The target was pyridoxamine 5'-phosphate oxidase from Sharpea.

Target sequence: MEWMAAEVTNLEGLFEIFKVCDTLHLAINNGQYPYVVPLSYGVECVDDHIVLYFHGTSEGMKDELLKKNPHVTCSVDIVYEYNERPGENISCSYASAIGEGEVCRLDRQDYEYAMDLIQTHYGFEGLYYDEAMLESMIFYKIVLNNVSGRTHIKKPEEVML

Starting minibinder sequence: MNIEAKIRIAERIVEEIPGSELSKVAKAALENGDNQRVQLLYPMLWNEFPELVKELEEEEAKR

Computed backbone of the complex, before any changes:
């Protein structure tokens, strides 16, 4: 009654969750313990799939682990606020999504496209990058499958009850 | 799509479907100027009114 919650199952709604979140958590297979890394990302919805883009360097542990097993779980979330819940505990207004897929390294010809999507995600357009900068990076994409999302919003006071 | 466009779309949905619980929550967020709450509601708008949101987004793309 005080909260509105939804499981988001519509593809465009799931895409909106990825667009409002700011950090991608990539869970990579590492044997005994999973390896989890926070990343900046770009996102698009093409061919009925959500596609994530991110970058790194060849010297990172994630690149070694992804060579061995490219299958990952991804999560994104954003917390808007926390609220006291009388007689219970605290709660928060948030959106989150989880998906899975296979990480692919991009060819150099796709680097500018991926960088532009990452910049767009954080509200930038036309930020400078040159050839030397791009060549120092490795770009990746993930076509997501089995995406699920959830939203949880405290109702404004005028609509409570 | 930018936040101003999402606000306009949410306002249109509130006008067209004023009786739904989601529309009432969206109306209150809009009246309060709570843009972040509108953004968090937008996935729910897609989930509940996918055909209407699609139509309204297509209209916005023509602006």

Every structure and outcome described here came from a computational prediction of the interface, and none was measured in a lab.

Round 1 made the replacement W46R in the binder's third helix, where Trp46 lay against target Asn10, Glu12, Gly13 and Glu16. The variant was predicted to bind far worse, and the starting design remained the parent. No reliable bound arrangement emerged. Glycine leaves an open patch on a helix, which a broad ring probably covered better than a flexible, charged chain could.

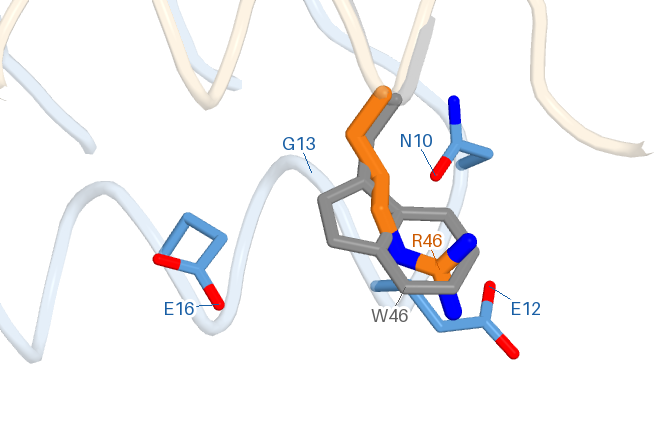
W46R near target Asn10, Glu12, Gly13 and Glu16, with the old side chain in gray, the new one in orange and target residues in blue. The close-ups each come from a single predicted structure, whose polar contacts are dashed; the description keeps to bonds found in a majority of the models.

Round 2 tried D34A, at a binder loop residue that hydrogen-bonded to target Tyr80. Predicted affinity decreased, and the parent was kept. Ala34 made no lasting contact, and nearby binder side chains shifted partners. Besides bonding to the tyrosine, aspartate may have helped shape the loop leading into the third helix.

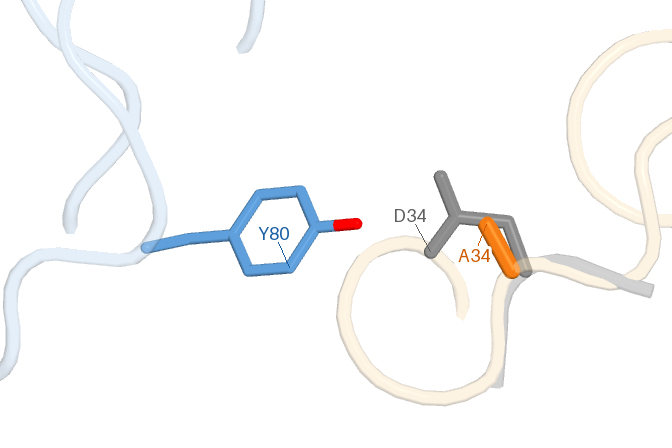
D34A beside target Tyr80.

In round 3, Q39K replaced a third-helix glutamine that only grazed target Val20. This design outperformed the parent in silico and took its place. Lys39 rested against Val20, and binder Lys24 gained contact with target Val159. Lysine's long hydrocarbon stem can cover a nonpolar residue while its charge stays in water, which may explain the gain.

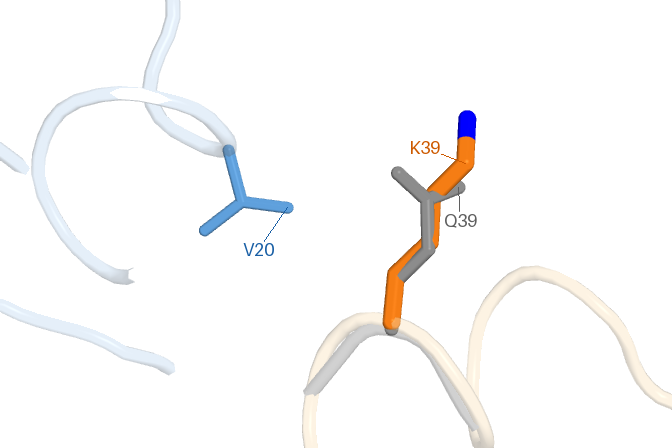
Q39K beside target Val20.

Round 4 introduced L22Y in the second helix, where the leucine touched target Met4. Predicted affinity was essentially unchanged, so the parent stayed. Tyr22 touched the same methionine, and its larger ring apparently added nothing useful.

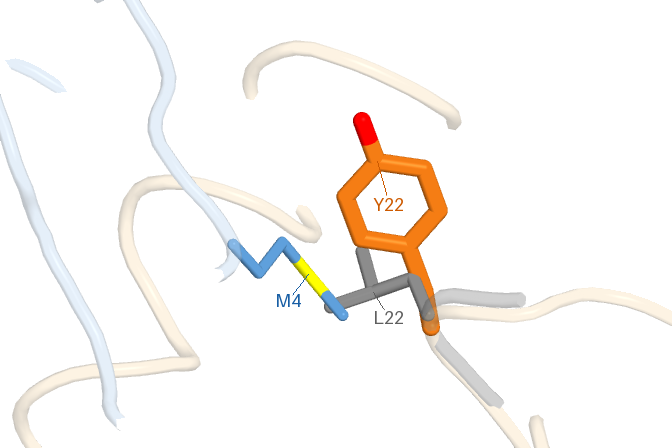
L22Y next to target Met4.

Round 5 returned to the loop with D34M, again removing the aspartate bonded to target Tyr80. The variant underperformed severely in silico and was dropped. It could not be placed on the target with confidence. Since both a small and a long nonpolar residue had fared worse, the position probably favored a short polar side chain.

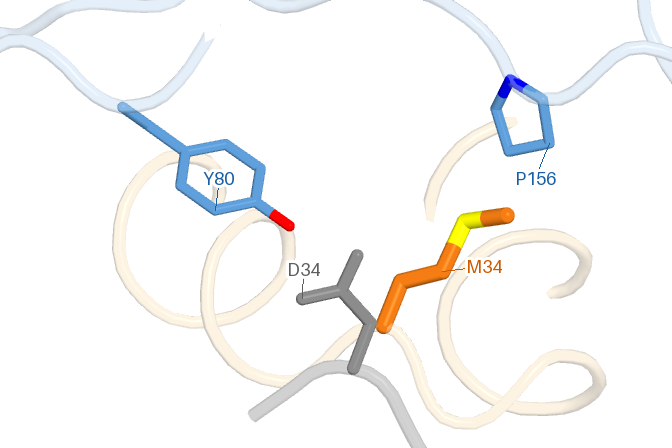
D34M with target Tyr80 and Pro156.

Round 6 tested R37M in the third helix. Arg37 lay against target Tyr80 and Ile153, formed a salt bridge with target Glu81 and hydrogen-bonded to the backbone of target Lys154. The design was predicted to bind better and became the parent. Met37 gave up the polar bonds but kept Tyr80 and Ile153, while binder Leu40 reached target Tyr94 and Ala95. A flexible, uncharged chain likely suited this nonpolar patch, since stripping water from arginine can cost more than its bonds repay.

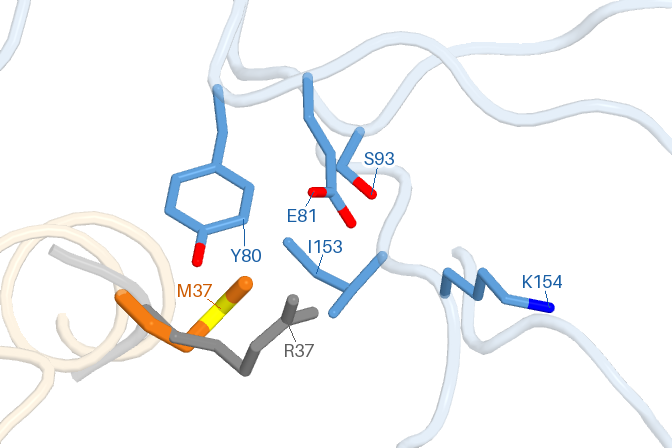
R37M among target Tyr80, Glu81, Ile153 and Lys154.

Round 7 combined D34V/Y42F/N47D. Asp34 had bonded to target Tyr80 and Tyr42 had leaned on target Glu16. Asn47, further along the third helix, had touched target Val8 and hydrogen-bonded to the target backbone at Glu7, Thr9 and Asn10. Predicted affinity decreased sharply, and the set was discarded. Val34 touched Tyr80 without a hydrogen bond, Phe42 stayed on Glu16, and Asp47 bonded to Thr9 and Asn10 but not Glu7. Losing Asp34 was a plausible cause given the earlier rounds, though a new negative charge near the target's glutamates may also have hurt.

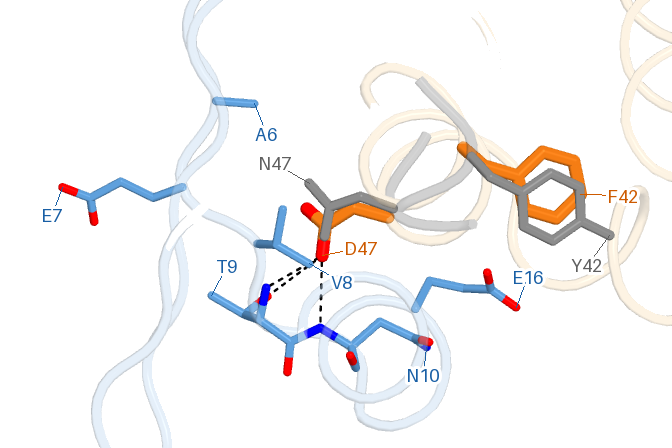
N47D and Y42F with target Glu7, Val8, Thr9, Asn10 and Glu16.

Round 8 made M37I/L41F/Y42F, all in the third helix. Met37 had contacted target Tyr80 and Ile153, Leu41 the same isoleucine, and Tyr42 target Glu16. The combination underperformed in silico and was not kept. Ile37 reached only Tyr80, Phe41 scarcely met Ile153, and Phe42 retained Glu16. Poorer coverage of Ile153 was a reasonable explanation, but no single replacement could be blamed.

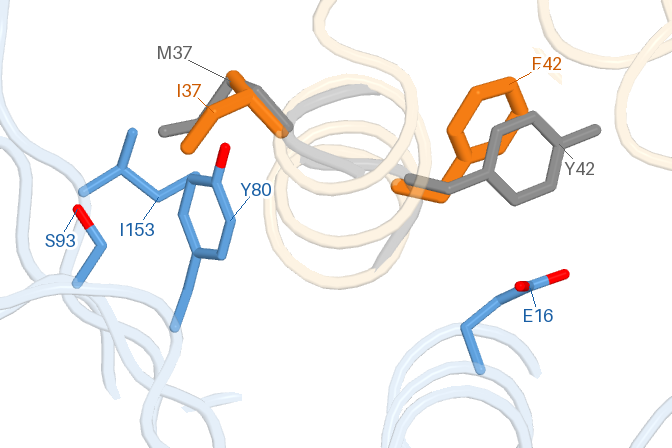
M37I and Y42F near target Glu16, Tyr80 and Ile153.

Round 9 brought A28V/Q36M/N47Q. Ala28 in the second helix had touched target Pro156 and Glu158. In the third, Gln36 had touched target Tyr80, and Asn47 had bonded to the target backbone at Glu7, Thr9 and Asn10. Predicted affinity increased, and all three replacements passed into the new parent. Val28 kept the same partners, and Met36 added target Ile78. Gln47 lost the Glu7 bond but kept the others and bonded to the Thr9 side chain. Fuller nonpolar packing may have helped, although the contributions could not be separated.

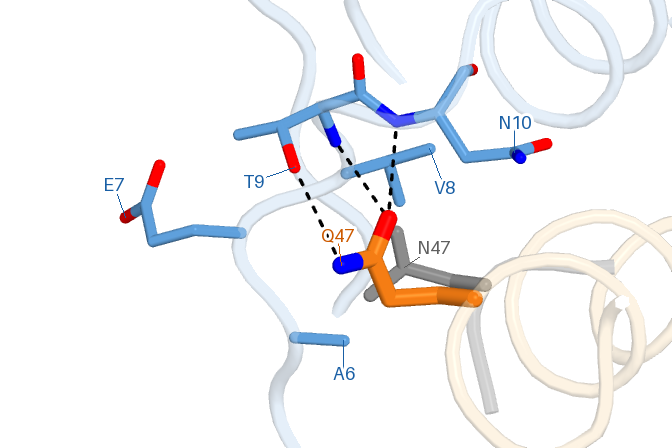
N47Q alongside target Glu7, Val8, Thr9 and Asn10.

In round 10, L40K replaced a third-helix leucine seated against target Tyr80 and Ile153. The variant was predicted to bind worse, leaving the parent in place. Lys40 held only Tyr80, and binder Asp34 lost its hydrogen bond to that residue. The likely problem was the introduction of a charge into a largely nonpolar patch.

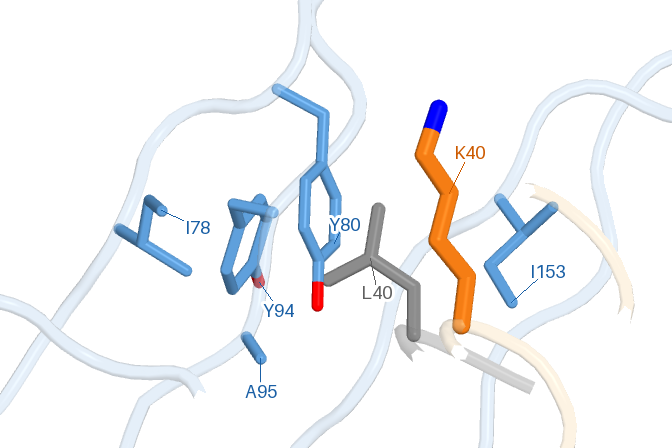
L40K among target Ile78, Tyr80, Tyr94, Ala95 and Ile153.

Round 11 tried W46H, where the parent's tryptophan covered target Glu12 and Gly13. A decrease in predicted affinity followed, and tryptophan was retained. His46 touched both residues and added a backbone hydrogen bond with target Asn10. That bond apparently could not make up for a smaller, more polar ring.

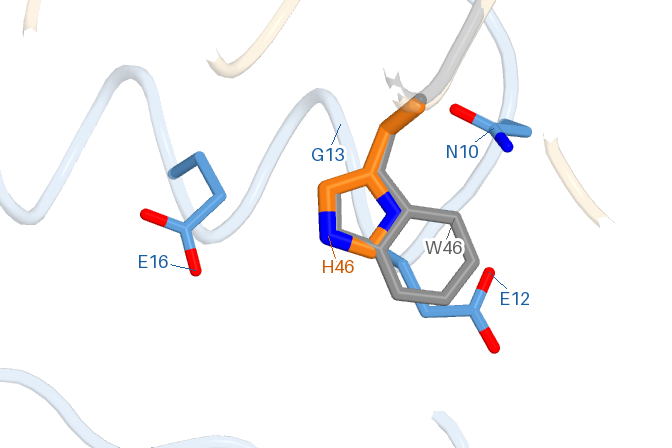
W46H with target Asn10, Glu12, Gly13 and Glu16.

Round 12 combined L22I/V25W/P43I. In the second helix, Leu22 had only brushed target Met4, while Val25 had met target Met4, Pro156 and Val159. Pro43 in the third had sat against target Gly13, Glu16, Ile17 and Thr151. The design performed about like the parent in silico and was not adopted. Ile22 settled on Met4, Trp25 spread over target Met1, Trp3, Met4 and Ile153 through Pro156, and Ile43 exchanged Gly13 for target Val8. Binder Glu21 lost its salt bridge to target Lys155, so gains and losses may have cancelled.

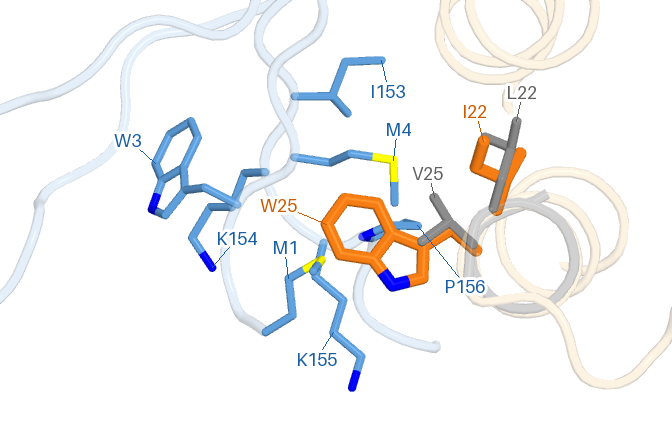
V25W and L22I near target Met1, Trp3, Met4 and Ile153 through Pro156.

Round 13 introduced V25R/K39I/P43Y. Val25 had contacted target Met4, Pro156 and Val159, Lys39 target Val20, and Pro43 the target surface around Gly13 and Ile17. This variant was predicted to bind much worse and was set aside. Its placement was too uncertain for contacts to explain the result. A bulky tyrosine in the proline's space or a charge in the valine's nonpolar surroundings could each have interfered.

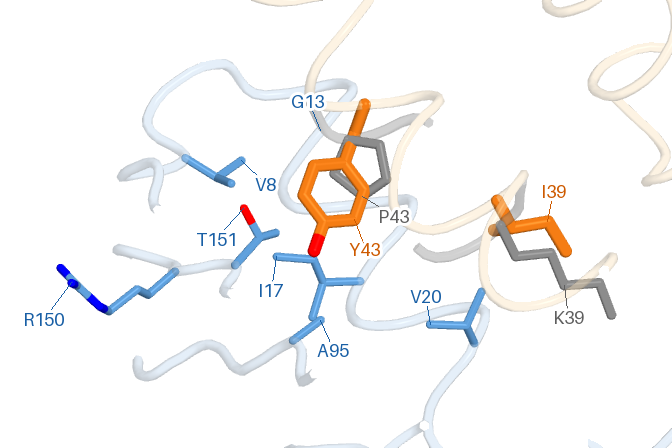
P43Y and K39I with target Val8, Gly13, Ile17, Val20 and Thr151.

Round 14 made Y42K, exchanging the ring that lay against target Glu16. Predicted affinity decreased steeply, and the parent stood. Lys42 still touched Glu16 and even formed a salt bridge with it, so the contacts did not explain the loss. Perhaps the ring supported the binder's own fold or offered a flat surface that lysine lacked.

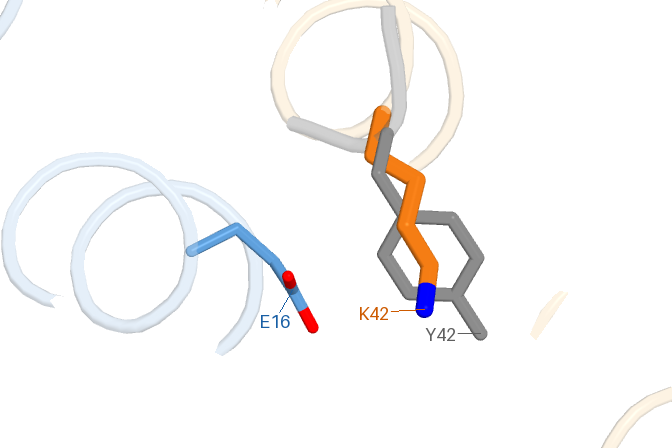
Y42K beside target Glu16.

Round 15 tested E21A/V25P/L40F. Glu21 in the second helix had touched target Met4 and paired with target Lys155. Val25 had met target Met4, Pro156 and Val159, and Leu40 target Tyr80 and Ile153. The design underperformed by a wide margin in silico and was dropped. Ala21 lost the salt bridge and Pro25 lost Val159, while Phe40 added target Val20, Ile78, Tyr94 and Ala95. Proline lacks the backbone hydrogen that a helix relies on and may have distorted the second helix, but the other replacements could also have contributed.

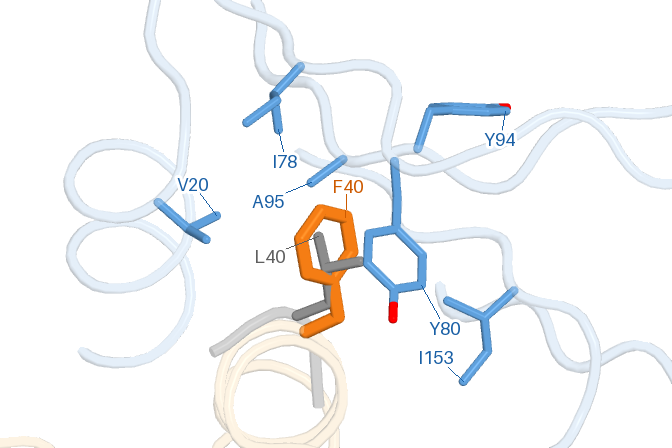
L40F among target Val20, Ile78, Tyr80, Tyr94, Ala95 and Ile153.

Round 16 applied P43I alone, at the proline facing target Gly13, Glu16, Ile17 and Thr151. It was predicted to bind about as well as the parent, which was kept. Ile43 again traded Gly13 for target Val8, suggesting that either modestly sized nonpolar residue could fill the site.

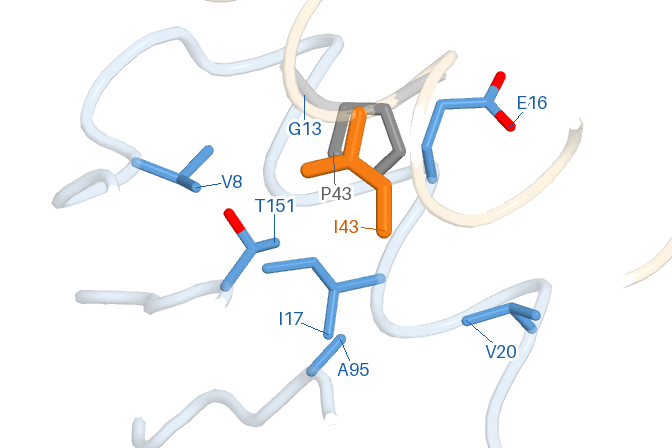
P43I with target Val8, Gly13, Glu16, Ile17 and Thr151.

Round 17 combined L22I/L40A/Y42F. Leu22 had lightly touched target Met4, Leu40 had rested on target Tyr80 and Ile153, and Tyr42 on target Glu16. Predicted affinity hardly moved, and the parent remained. Ile22 made firmer contact with Met4, Ala40 kept only Tyr80, and Phe42 stayed on Glu16. Unless the replacements offset one another, neither leucine's bulk at position 40 nor tyrosine's hydroxyl at 42 was essential. Binder Asp34 also lost its bond to Tyr80, hinting that its value lay partly in shaping the loop.

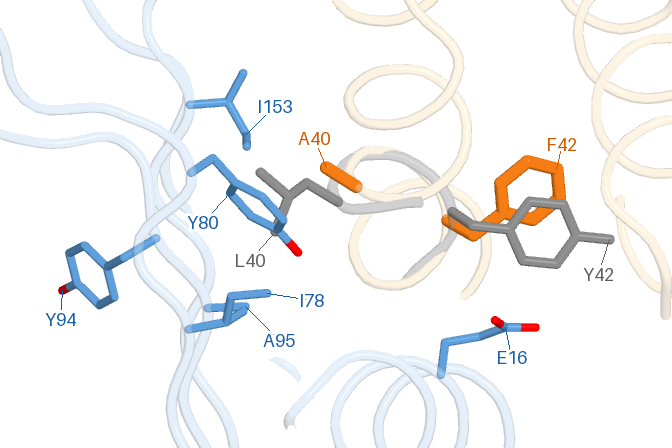
L40A and Y42F near target Glu16, Tyr80 and Ile153.

The best design overall was the one from round 9, carrying A28V/Q36M/R37M/Q39K/N47Q. It was predicted to bind far better than the starting design, with a confidently modelled interface.

Final sequence: MNIEAKIRIAERIVEEIPGSELSKVAKVALENGDNMMVKLLYPMLWQEFPELVKELEEEEAKR

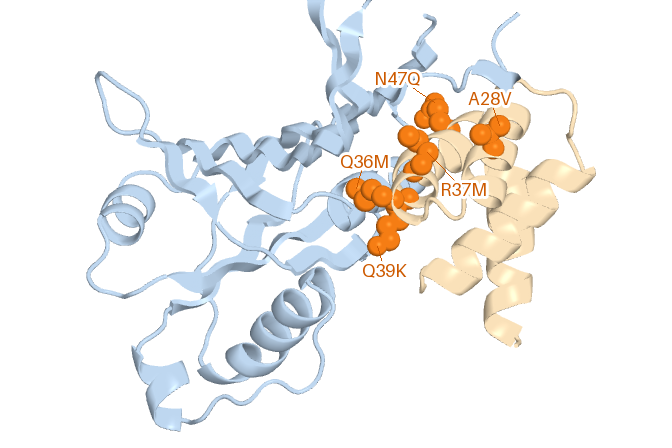
The final complex, with the target in pale blue, the binder in pale orange and side chains that differ from the start as orange spheres.

Against this target, the predictions favored a binder whose third helix carried most of the interface. The target patch of Ile78, Tyr80 and Ile153 was best served by flexible nonpolar side chains, with methionine at binder positions 36 and 37 and leucine at 40 and 41. Along the target helix from Glu12 to Val20, the favored binder had lysine at 39, an aromatic ring at 42, proline or isoleucine at 43 and tryptophan at 46. A neutral amide at binder position 47 bonded to the target backbone at Thr9 and Asn10, and aspartate was preferred in the binder loop at 34. Binder Glu21, Val25, Val28 and Met44 covered target Met4 and the segment from Thr151 to Val159, though none was tested alone.

The predictions argued against positive charge at binder positions 37, 40, 42 and 46, nonpolar residues at 34, a smaller ring at 46 and, less certainly, proline within the second helix. They favored side chains that matched the local surface, and an added salt bridge or a wider spread of contacts did not by itself raise predicted affinity.